Substitutions in a nanobody designed against a Treponema RelE/StbE family toxin

A phenylalanine on a target helix lies at the heart of the modelled site, with several side chains of the starting nanobody gathered around it. The target is a RelE/StbE family addiction module toxin from Treponema, and the binder is a 115-residue VHH. All structures here are predictions, and the binding changes are computed from those interfaces rather than measured.

Target sequence: MANNWIVEFYETKAGEKPSLDFINTLEIKLKAKVFRDLGLLENKGNELRLPYSQHIDDGIFELRTIQGNNIVRHLYFFIIEKKIIITHGFRKKTQKTPLSEIQRAKDYRTDYLNRNLEAGGKK

Starting binder sequence: QVQLQESGGGLVQAGGSLRLSCAVSGITISRVQMYWYRQAPGKQRELVAIIMGSGDTFYADSAKGRFTISRDNTKNTVYLQMDNLKPEDTAVYYCNAFLGDEDYWGQGTQVTVSS

Here is the predicted structure of the unmutated complex.
């Protein structure tokens, strides 16, 4: 049957979802294309390749969305149980993904893992 | 063999409510991204609402606060609850499933809102 991955949006401690906030700023055609590419990610997971996705650094991946002259990126990472966490999105301004965006994704990943995959360890 | 069938459309007074249903066969939709689109006469088809495989939902600005997309996995059905309907909501409403590289569309259901 369907072998779908679950795409989930990272939520900060304050309850904000940076990816959703970014997507909600986009014009409707670009927003629709972002969801289309998220659908591809749901369907293919770790098999999704260029031109839609590539590995950037240390398990951070980039989803690449183009609609007309508009180009946006969403950074994401994989976790167990076929789950993909989208950390945030931004508009492409340079060919290479800025180090600040990569570090932002890593910080969000650390926060996510600390809060959501806490082992039931004996403390 | 994937089939989507919309229902629940009809004529309603402005300010009223309708619930559209999209019954899906041939695939299991529990983790499938599902959409509602609409097309008014003389206009292009436009996005109304999305439900992700995760259950997260998104709405076009015209629908936000008034429409609610939901999914019942036991019935393999997606819904669009439409409240506080306005004449400008008059359109054919289409259900859409995106799986793999393919789109699956229903035939649409007419919604007419009279003032």
């Amino acid at each position: 049957m369907a072998n779908n991955w679950i795409v989930e949006f990272y939520e900060t401690k304050a309850g904000e979802k940076p990816s959703l906030d970014f997507i909600n700023t986009l014009e409707i055609k670009l927003k629709a294309k972002v969801f289309r590419d998220l659908g591809l990610l749901e369907n293919k997971g770790n098999e999704l390749r260029l031109p839609y996705s590539q590995h950037i650094d240390d398990g951070i991946f980039e989803l690449r969305t183009i609609q007309g002259n508009n180009i946006v990126r969403h950074l994401y990472f994989f976790i167990i149980e076929k789950k993909i966490i989208i950390t945030h999105g931004f508009r492409k301004k340079t060919q290479k993904t800025p180090l600040s965006e990569i570090q932002r994704a890593k910080d969000y990943r650390t926060d996510y893992l600390n809060r959501n995959l806490e082992a039931g360890g004996k403390k | 063999q994937v089939q989507l069938q919309e229902s629940g459309g009809g004529l309603v007074q402005a300010g009223g409510s309708l619930r559209l249903s999209c019954a899906v066969s041939g695939i299991t939709i529990s983790r499938v991204q599902m959409y509602w689109y609409r097309q008014a006469p003389g206009k292009q088809r436009e996005l109304v609402a999305i439900i992700m495989g995760s259950g997260d939902t998104f709405y076009a600005d015209s629908a936000k606060g008034r429409f609610t997309i939901s999914r019942d996995n036991t019935k393999n059905t997606v819904y669009l609850q439409m409240d506080n309907l306005k004449p400008e909501d008059t359109a054919v409403y289409y259900c859409n499933a995106f799986l793999g590289d393919e789109d699956y569309w229903g035939q649409g259901t007419q919604v007419t809102v009279s003032s």

Numbering runs sequentially along each chain and follows no antibody scheme. The phenylalanine is target F35, contacted by binder Q33, I50, M52 and F58. Nearby, binder D56 and D103 form salt bridges with target K17 and R36, respectively. Each mutant is made from and compared with the incumbent, the best design so far. Substitutions are always in the binder.

(1) S54D+F98N alters two loops. In CDR2, S54 hydrogen-bonds to the backbone of target V7; in CDR3, F98 rests against target R36, G39 and L40. With both applied, binding is presumably much reduced. The mutant cannot be placed on the target with confidence, so its contacts are unknown and neither substitution can be singled out. The starting design remains the incumbent.

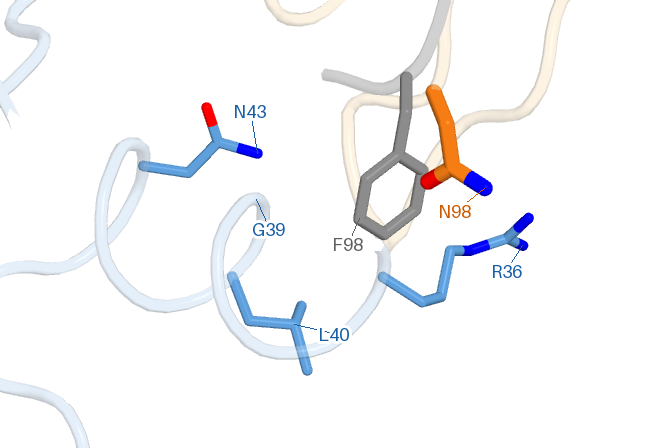
F98N, laid onto the earlier design's pose near target R36, G39, L40 and N43, with the old side chain gray, the new one orange and target residues blue. These views use one predicted model apiece and draw its polar contacts as dashes; only those that persist from model to model count as bonds in the text.

(2) V32N replaces a CDR1 valine that only grazes target N4. If the binder is edited this way, it is predicted to bind more strongly. N32 hydrogen-bonds to target N3, binder G26 and T28 pair with the backbone of target M1, and binder R31 shifts its hydrogen bonding from target N4 to N3. Binder G53 loses a bond to target E42. The amide seems to help CDR1 engage the target's N-terminal tail, and V32N is carried forward.

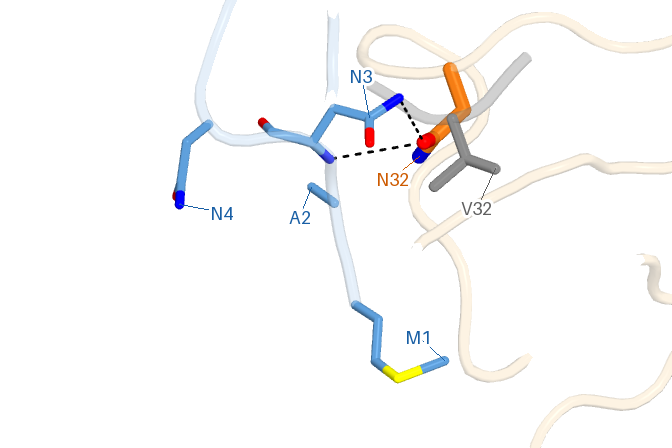
V32N beside target M1, A2, N3 and N4.

(3) T28I changes a CDR1 residue whose backbone bonds to that of target M1. If tested, it should come out level with the incumbent in predicted binding. I28 keeps the bond and adds contact with target A2. A main-chain interaction has no need of the threonine hydroxyl, which may explain the tolerance. T28 is retained.

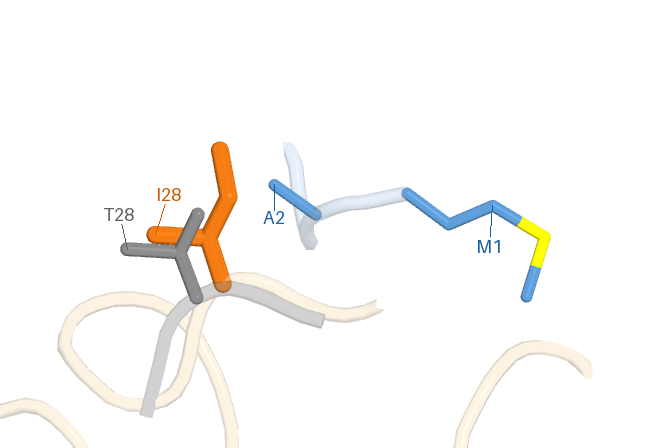
T28I beside target M1 and A2.

(4) T57S removes a methyl group from a CDR2 residue with no lasting target contact. According to the structural model, it decreases binding. S57 makes no lasting contact either, though binder R31 loses its packing on target I6. The local contacts do not explain the result, and an effect on loop shape is only a possibility. T57 stays.

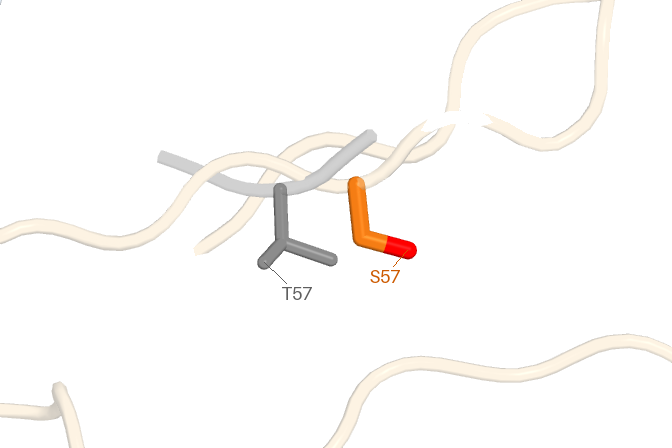
T57S, with no target residue close enough to be drawn.

(5) R31M replaces a CDR1 arginine that lies against target A2 and I6 and hydrogen-bonds to the backbone of target N3. Given this substitution, the binder is predicted to bind worse. M31 packs against target N4, and binder L99 gains a backbone bond to target N43, but the bonds from binder G26, T28 and N32 to the tail disappear. Methionine is long and flexible like arginine but lacks the donor groups that probably help position the tail. R31 stays.

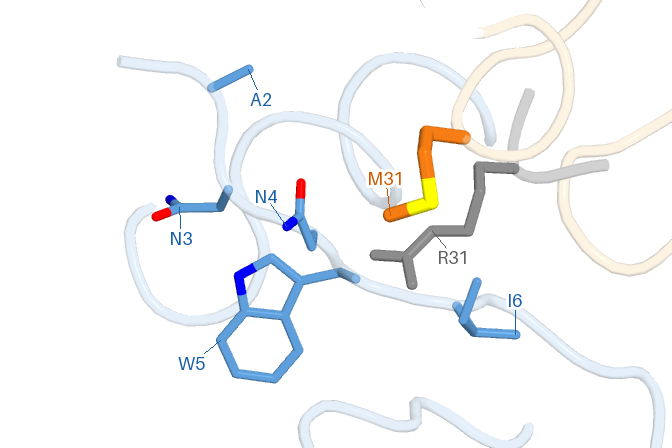
R31M beside target A2, N3, N4 and I6.

(6) D101Q neutralizes a CDR3 residue that touches target L40. This mutant matches the incumbent in predicted binding. Q101 touches the same leucine, while binder R31 gains a backbone bond to target N3 and binder F98 and L99 give up some packing. The charge appears to matter little beside a nonpolar partner. The substitution is not adopted.

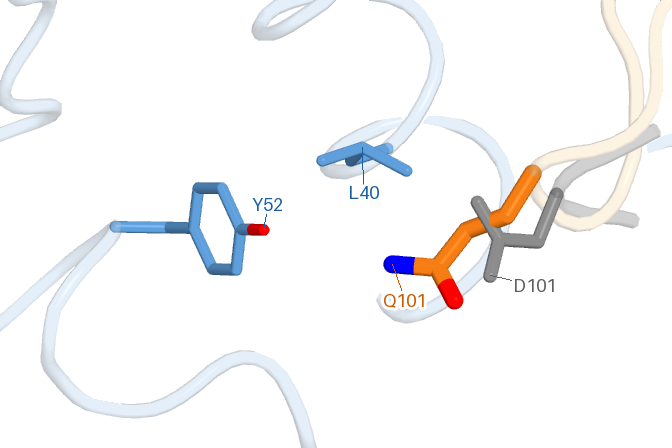
D101Q near target L40 and Y52.

(7) G26L adds a side chain to a CDR1 glycine that pairs with the backbone of target M1. With it applied, binding is presumably maintained. L26 makes the same main-chain bond and nothing more, suggesting that there is room for a leucine but little for it to grip. G26 is retained.

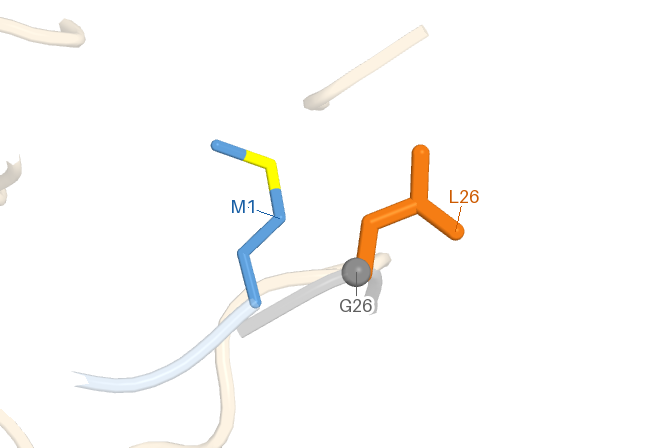
G26L beside target M1.

(8) N32V+L99F restores the original valine in CDR1 and enlarges a CDR3 residue. N32 bonds to target N3, and L99 lies against target M1, A2 and N3. So edited, the binder is expected to bind less strongly. V32 only skims target N4, F99 packs there too, and both backbone bonds to target M1 vanish. Binder R31 and G53 recover their starting bonds to target N4 and E42. Undoing V32N could account for the decline, so the part played by F99 is unresolved. The incumbent stands.

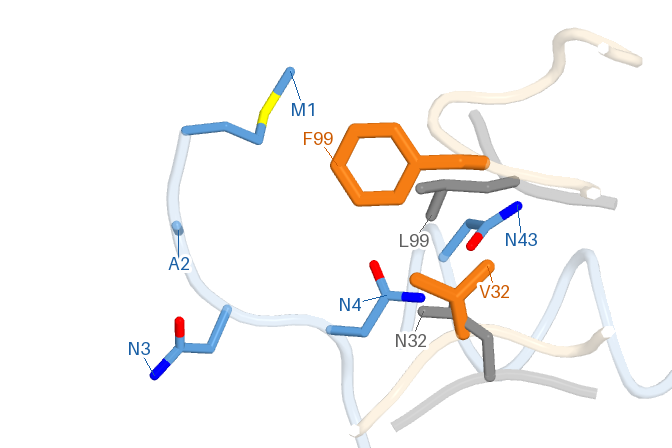
N32V+L99F near target M1, A2, N3, N4 and N43.

(9) L99V shortens the same leucine, which contacts the first three target residues. If tested, it should fall behind the incumbent in predicted binding. V99 makes only a glancing contact with target N43, and binder G26, T28 and R31 lose hydrogen bonds to the tail. Valine is probably too short to support the tail against CDR1. L99 stays.

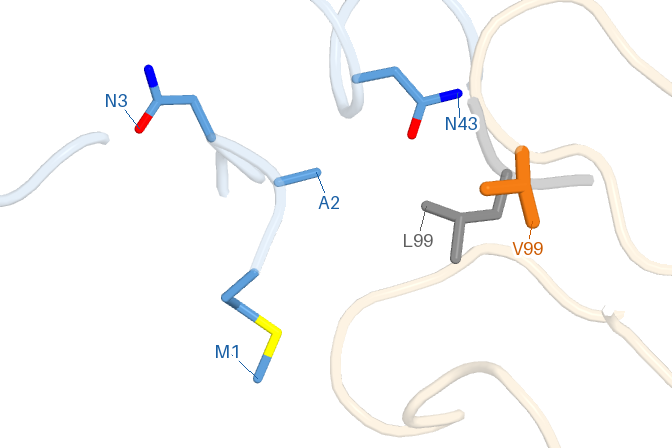
L99V near target M1, A2, N3 and N43.

(10) D56V replaces a CDR2 aspartate that packs against target F9 and forms a salt bridge with target K17. According to the structural model, binding decreases. V56 still touches the phenylalanine but cannot pair with the lysine. Binder Y35 and G53 gain contacts with target R36 and E42, respectively, while several bonds to the tail are lost. The missing charge pair is the most direct explanation, and D56 stays.

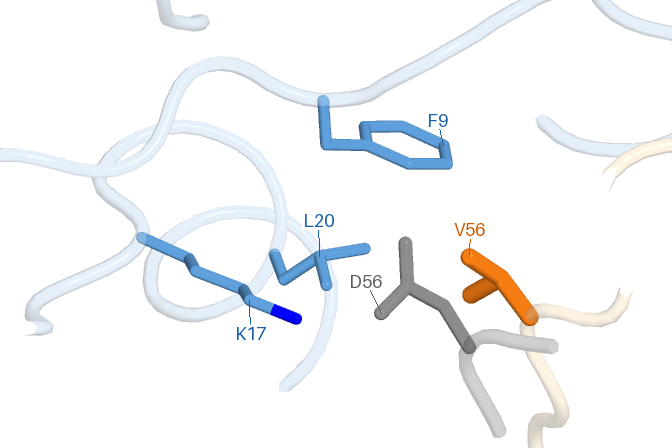
D56V beside target F9, K17 and L20.

(11) L99W puts a large aromatic side chain in place of the leucine lying against target M1, A2 and N3. Given this substitution, the binder is predicted to bind worse. W99 packs against target A2 and N4, and binder Q33 gains a backbone bond to target E42, but both backbone bonds to target M1 are lost. Since valine also fares poorly, shape seems to matter here beyond hydrophobicity alone. L99 is retained.

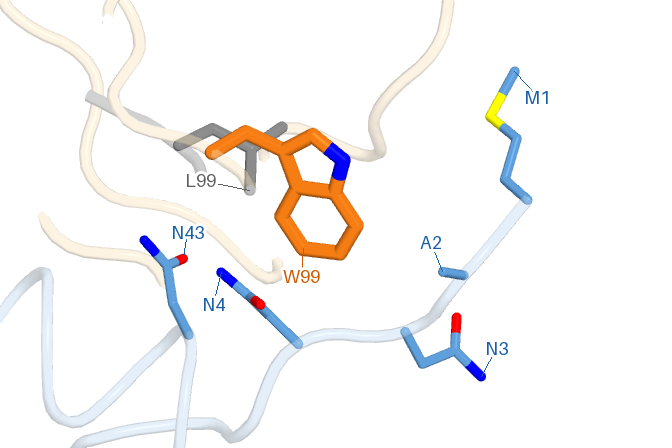
L99W near target M1, A2, N3, N4 and N43.

(12) F58N+F98Q exchanges two aromatic residues for amides. In CDR2, F58 contacts target F9, L20, I23 and F35; in CDR3, F98 contacts target R36, G39 and L40. This mutant outperforms the incumbent in predicted binding. N58 hydrogen-bonds to target N24 and K31 while still touching F35. Q98 bonds to the backbone of target R36 and keeps packing on R36 and G39. Binder Y35 also reaches target R36, and CDR1 trades its bonds to target M1 for bonds to N4. The amides plausibly satisfy polar groups that phenyl rings cannot, although their separate contributions are unknown. Both are carried forward.

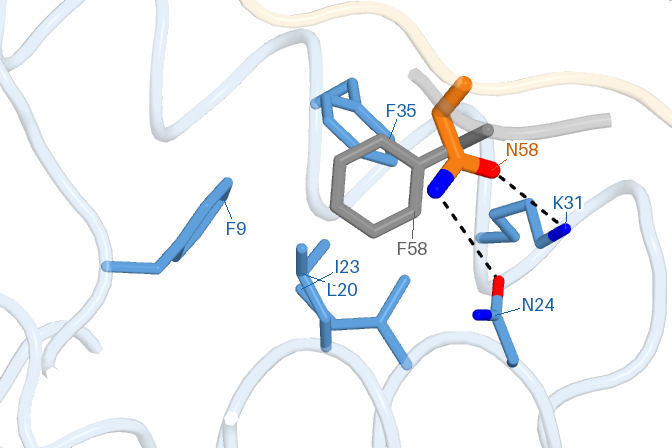
F58N among target F9, L20, I23, N24, K31 and F35.

(13) N58Q lengthens by one methylene the side chain that bonds to target N24 and K31 and touches F35. With it applied, binding is presumably reduced. Q58 packs against target L20 and F35 but makes neither hydrogen bond. The functional group is unchanged, so the likely cause is that the longer chain misplaces it. N58 stays.

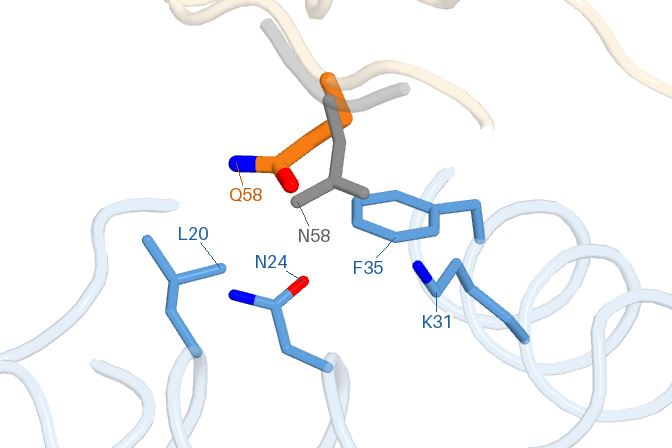
N58Q among target L20, N24, K31 and F35.

(14) Q33Y+Q98F replaces two glutamines that both touch target G39. Q33 in CDR1 bonds to the backbone of target F35, and Q98 to that of target R36. Edited this way, the binder is expected to bind less strongly. Y33 packs against target L38, G39 and E42, and F98 against target R36 and L40, but neither keeps its hydrogen bond. Binder R31 and N32 also release target N4, and binder M52 leaves target V7. Aromatic packing seems a poor exchange for these bonds, though neither substitution is isolated. The incumbent stands.

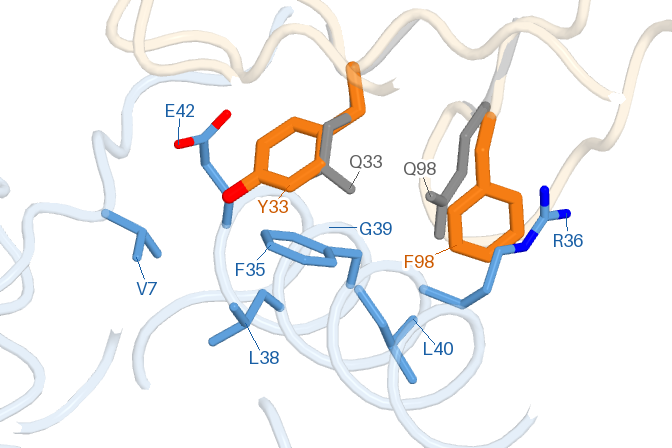
Q33Y+Q98F beside target F35, R36, L38, G39, L40 and E42.

(15) G53P replaces a CDR2 glycine whose backbone hydrogen-bonds to target E42. If tested, it should come out ahead of the incumbent in predicted binding. Proline has no amide hydrogen to donate and instead packs against the glutamate. Binder G26 and T28 regain their backbone bonds to target M1, and binder I27 now touches it, while two CDR1 bonds to target N4 are lost. The ring may both add packing and hold CDR2 in a suitable shape. G53P is carried forward.

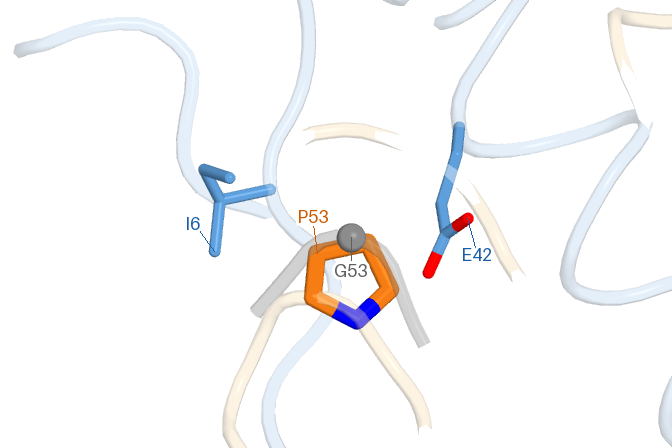
G53P beside target I6 and E42.

(16) T28W enlarges the CDR1 threonine that again pairs with the backbone of target M1. According to the structural model, it decreases binding sharply. W28 loses the bond and scarcely reaches the methionine. Binder Q33 and Q98 lose their packing on target G39, although new bonds form elsewhere to target N3 and E42. Isoleucine is tolerated here in an earlier incumbent, so the bulk of the indole, or the loss of β-branching, may be responsible. T28 stays.

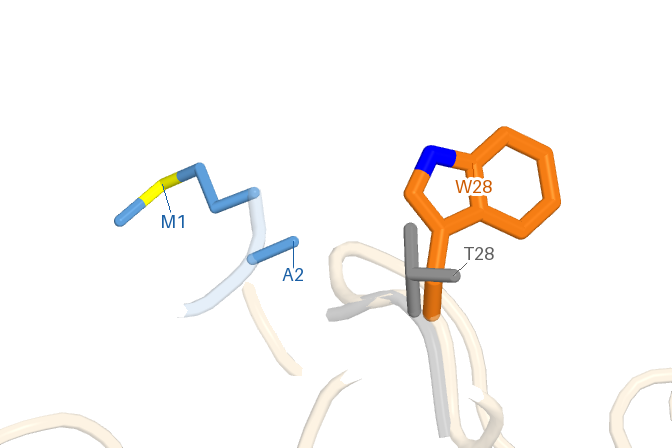
T28W beside target M1 and A2.

(17) I50T+L99F changes two nonpolar contacts: I50 in CDR2 lies against target F35, and L99 against target M1. Given both substitutions, the binder is predicted to bind far worse. No reliable arrangement of the complex emerges. Threonine could weaken the packing around target F35, and phenylalanine could disturb the tail as other replacements of L99 appear to, but the effects cannot be separated. Neither is adopted.

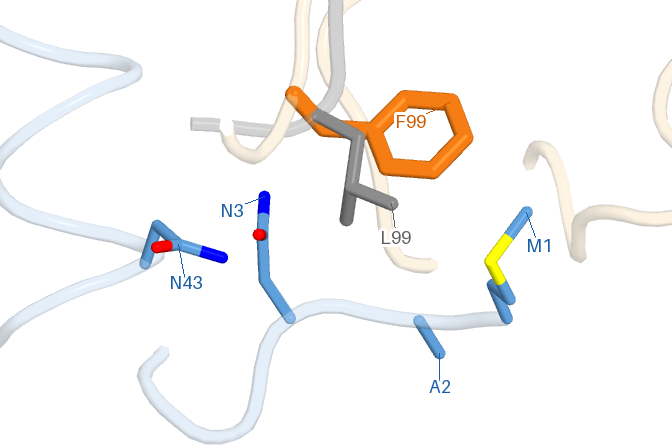
L99F, laid onto the earlier design's pose near target M1, A2, N3 and N43.

(18) G100N adds a side chain to a CDR3 glycine that lightly brushes target N3, G39, L40 and N43. This mutant underperforms the incumbent in predicted binding. N100 makes only marginal contact with target L40, N43 and K44, while binder I27 leaves target M1 and binder R31 loses bonds to target N3 and N4. The loop may need the small size or flexibility of glycine. G100 stays.

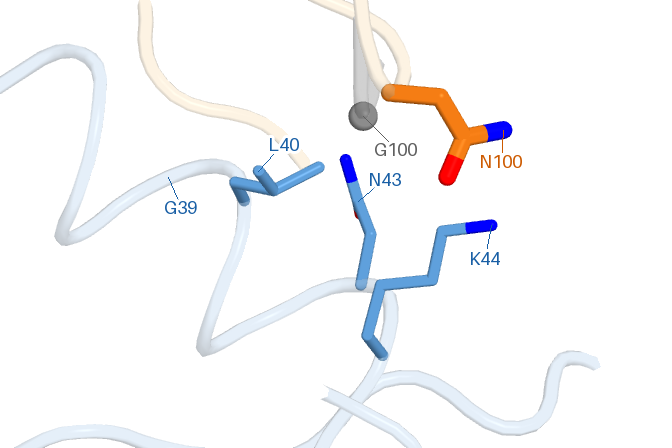
G100N near target G39, L40, N43 and K44.

The best design overall is mutant 15, which carries V32N+G53P+F58N+F98Q. It is predicted to bind far better than the starting design, and its interface is modelled with confidence.

Final binder sequence: QVQLQESGGGLVQAGGSLRLSCAVSGITISRNQMYWYRQAPGKQRELVAIIMPSGDTNYADSAKGRFTISRDNTKNTVYLQMDNLKPEDTAVYYCNAQLGDEDYWGQGTQVTVSS

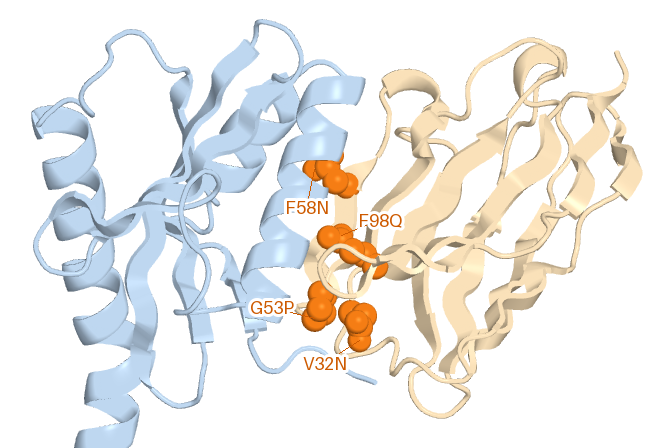
The final complex, with the target pale blue, the binder pale orange and the side chains that differ from the start shown as orange spheres.

For this target, the predictions favor a nonpolar center bordered by well-placed polar groups. Binder I50 and M52 cover target F35, with M52 extending to target V7 and F9. At the border, position 58 favors asparagine over glutamine for reaching target N24 and K31, and position 56 favors an acid opposite target K17. Glutamines at binder 33 and 98 bond to the helix backbone, with support coming only from paired substitutions. Target R36 is met by binder Y35, Y37, N96 and D103, all left unvaried. Proline at binder 53 suits the surface beside target E42.

At the target's N-terminal tail, the predictions favor arginine at binder 31, leucine at 99 and main-chain pairing through 26 and 28. Asparagine at 32 helps when introduced, although it has no steady contact in the final model. Leucine at 26, isoleucine at 28 and glutamine at 101 bring no predicted gain. The changes to avoid are tryptophan at 28, smaller or larger residues at 99, asparagine in place of G100, serine in place of T57, and nonpolar replacements that give up the hydrogen bonds or charge pairing of R31 and D56.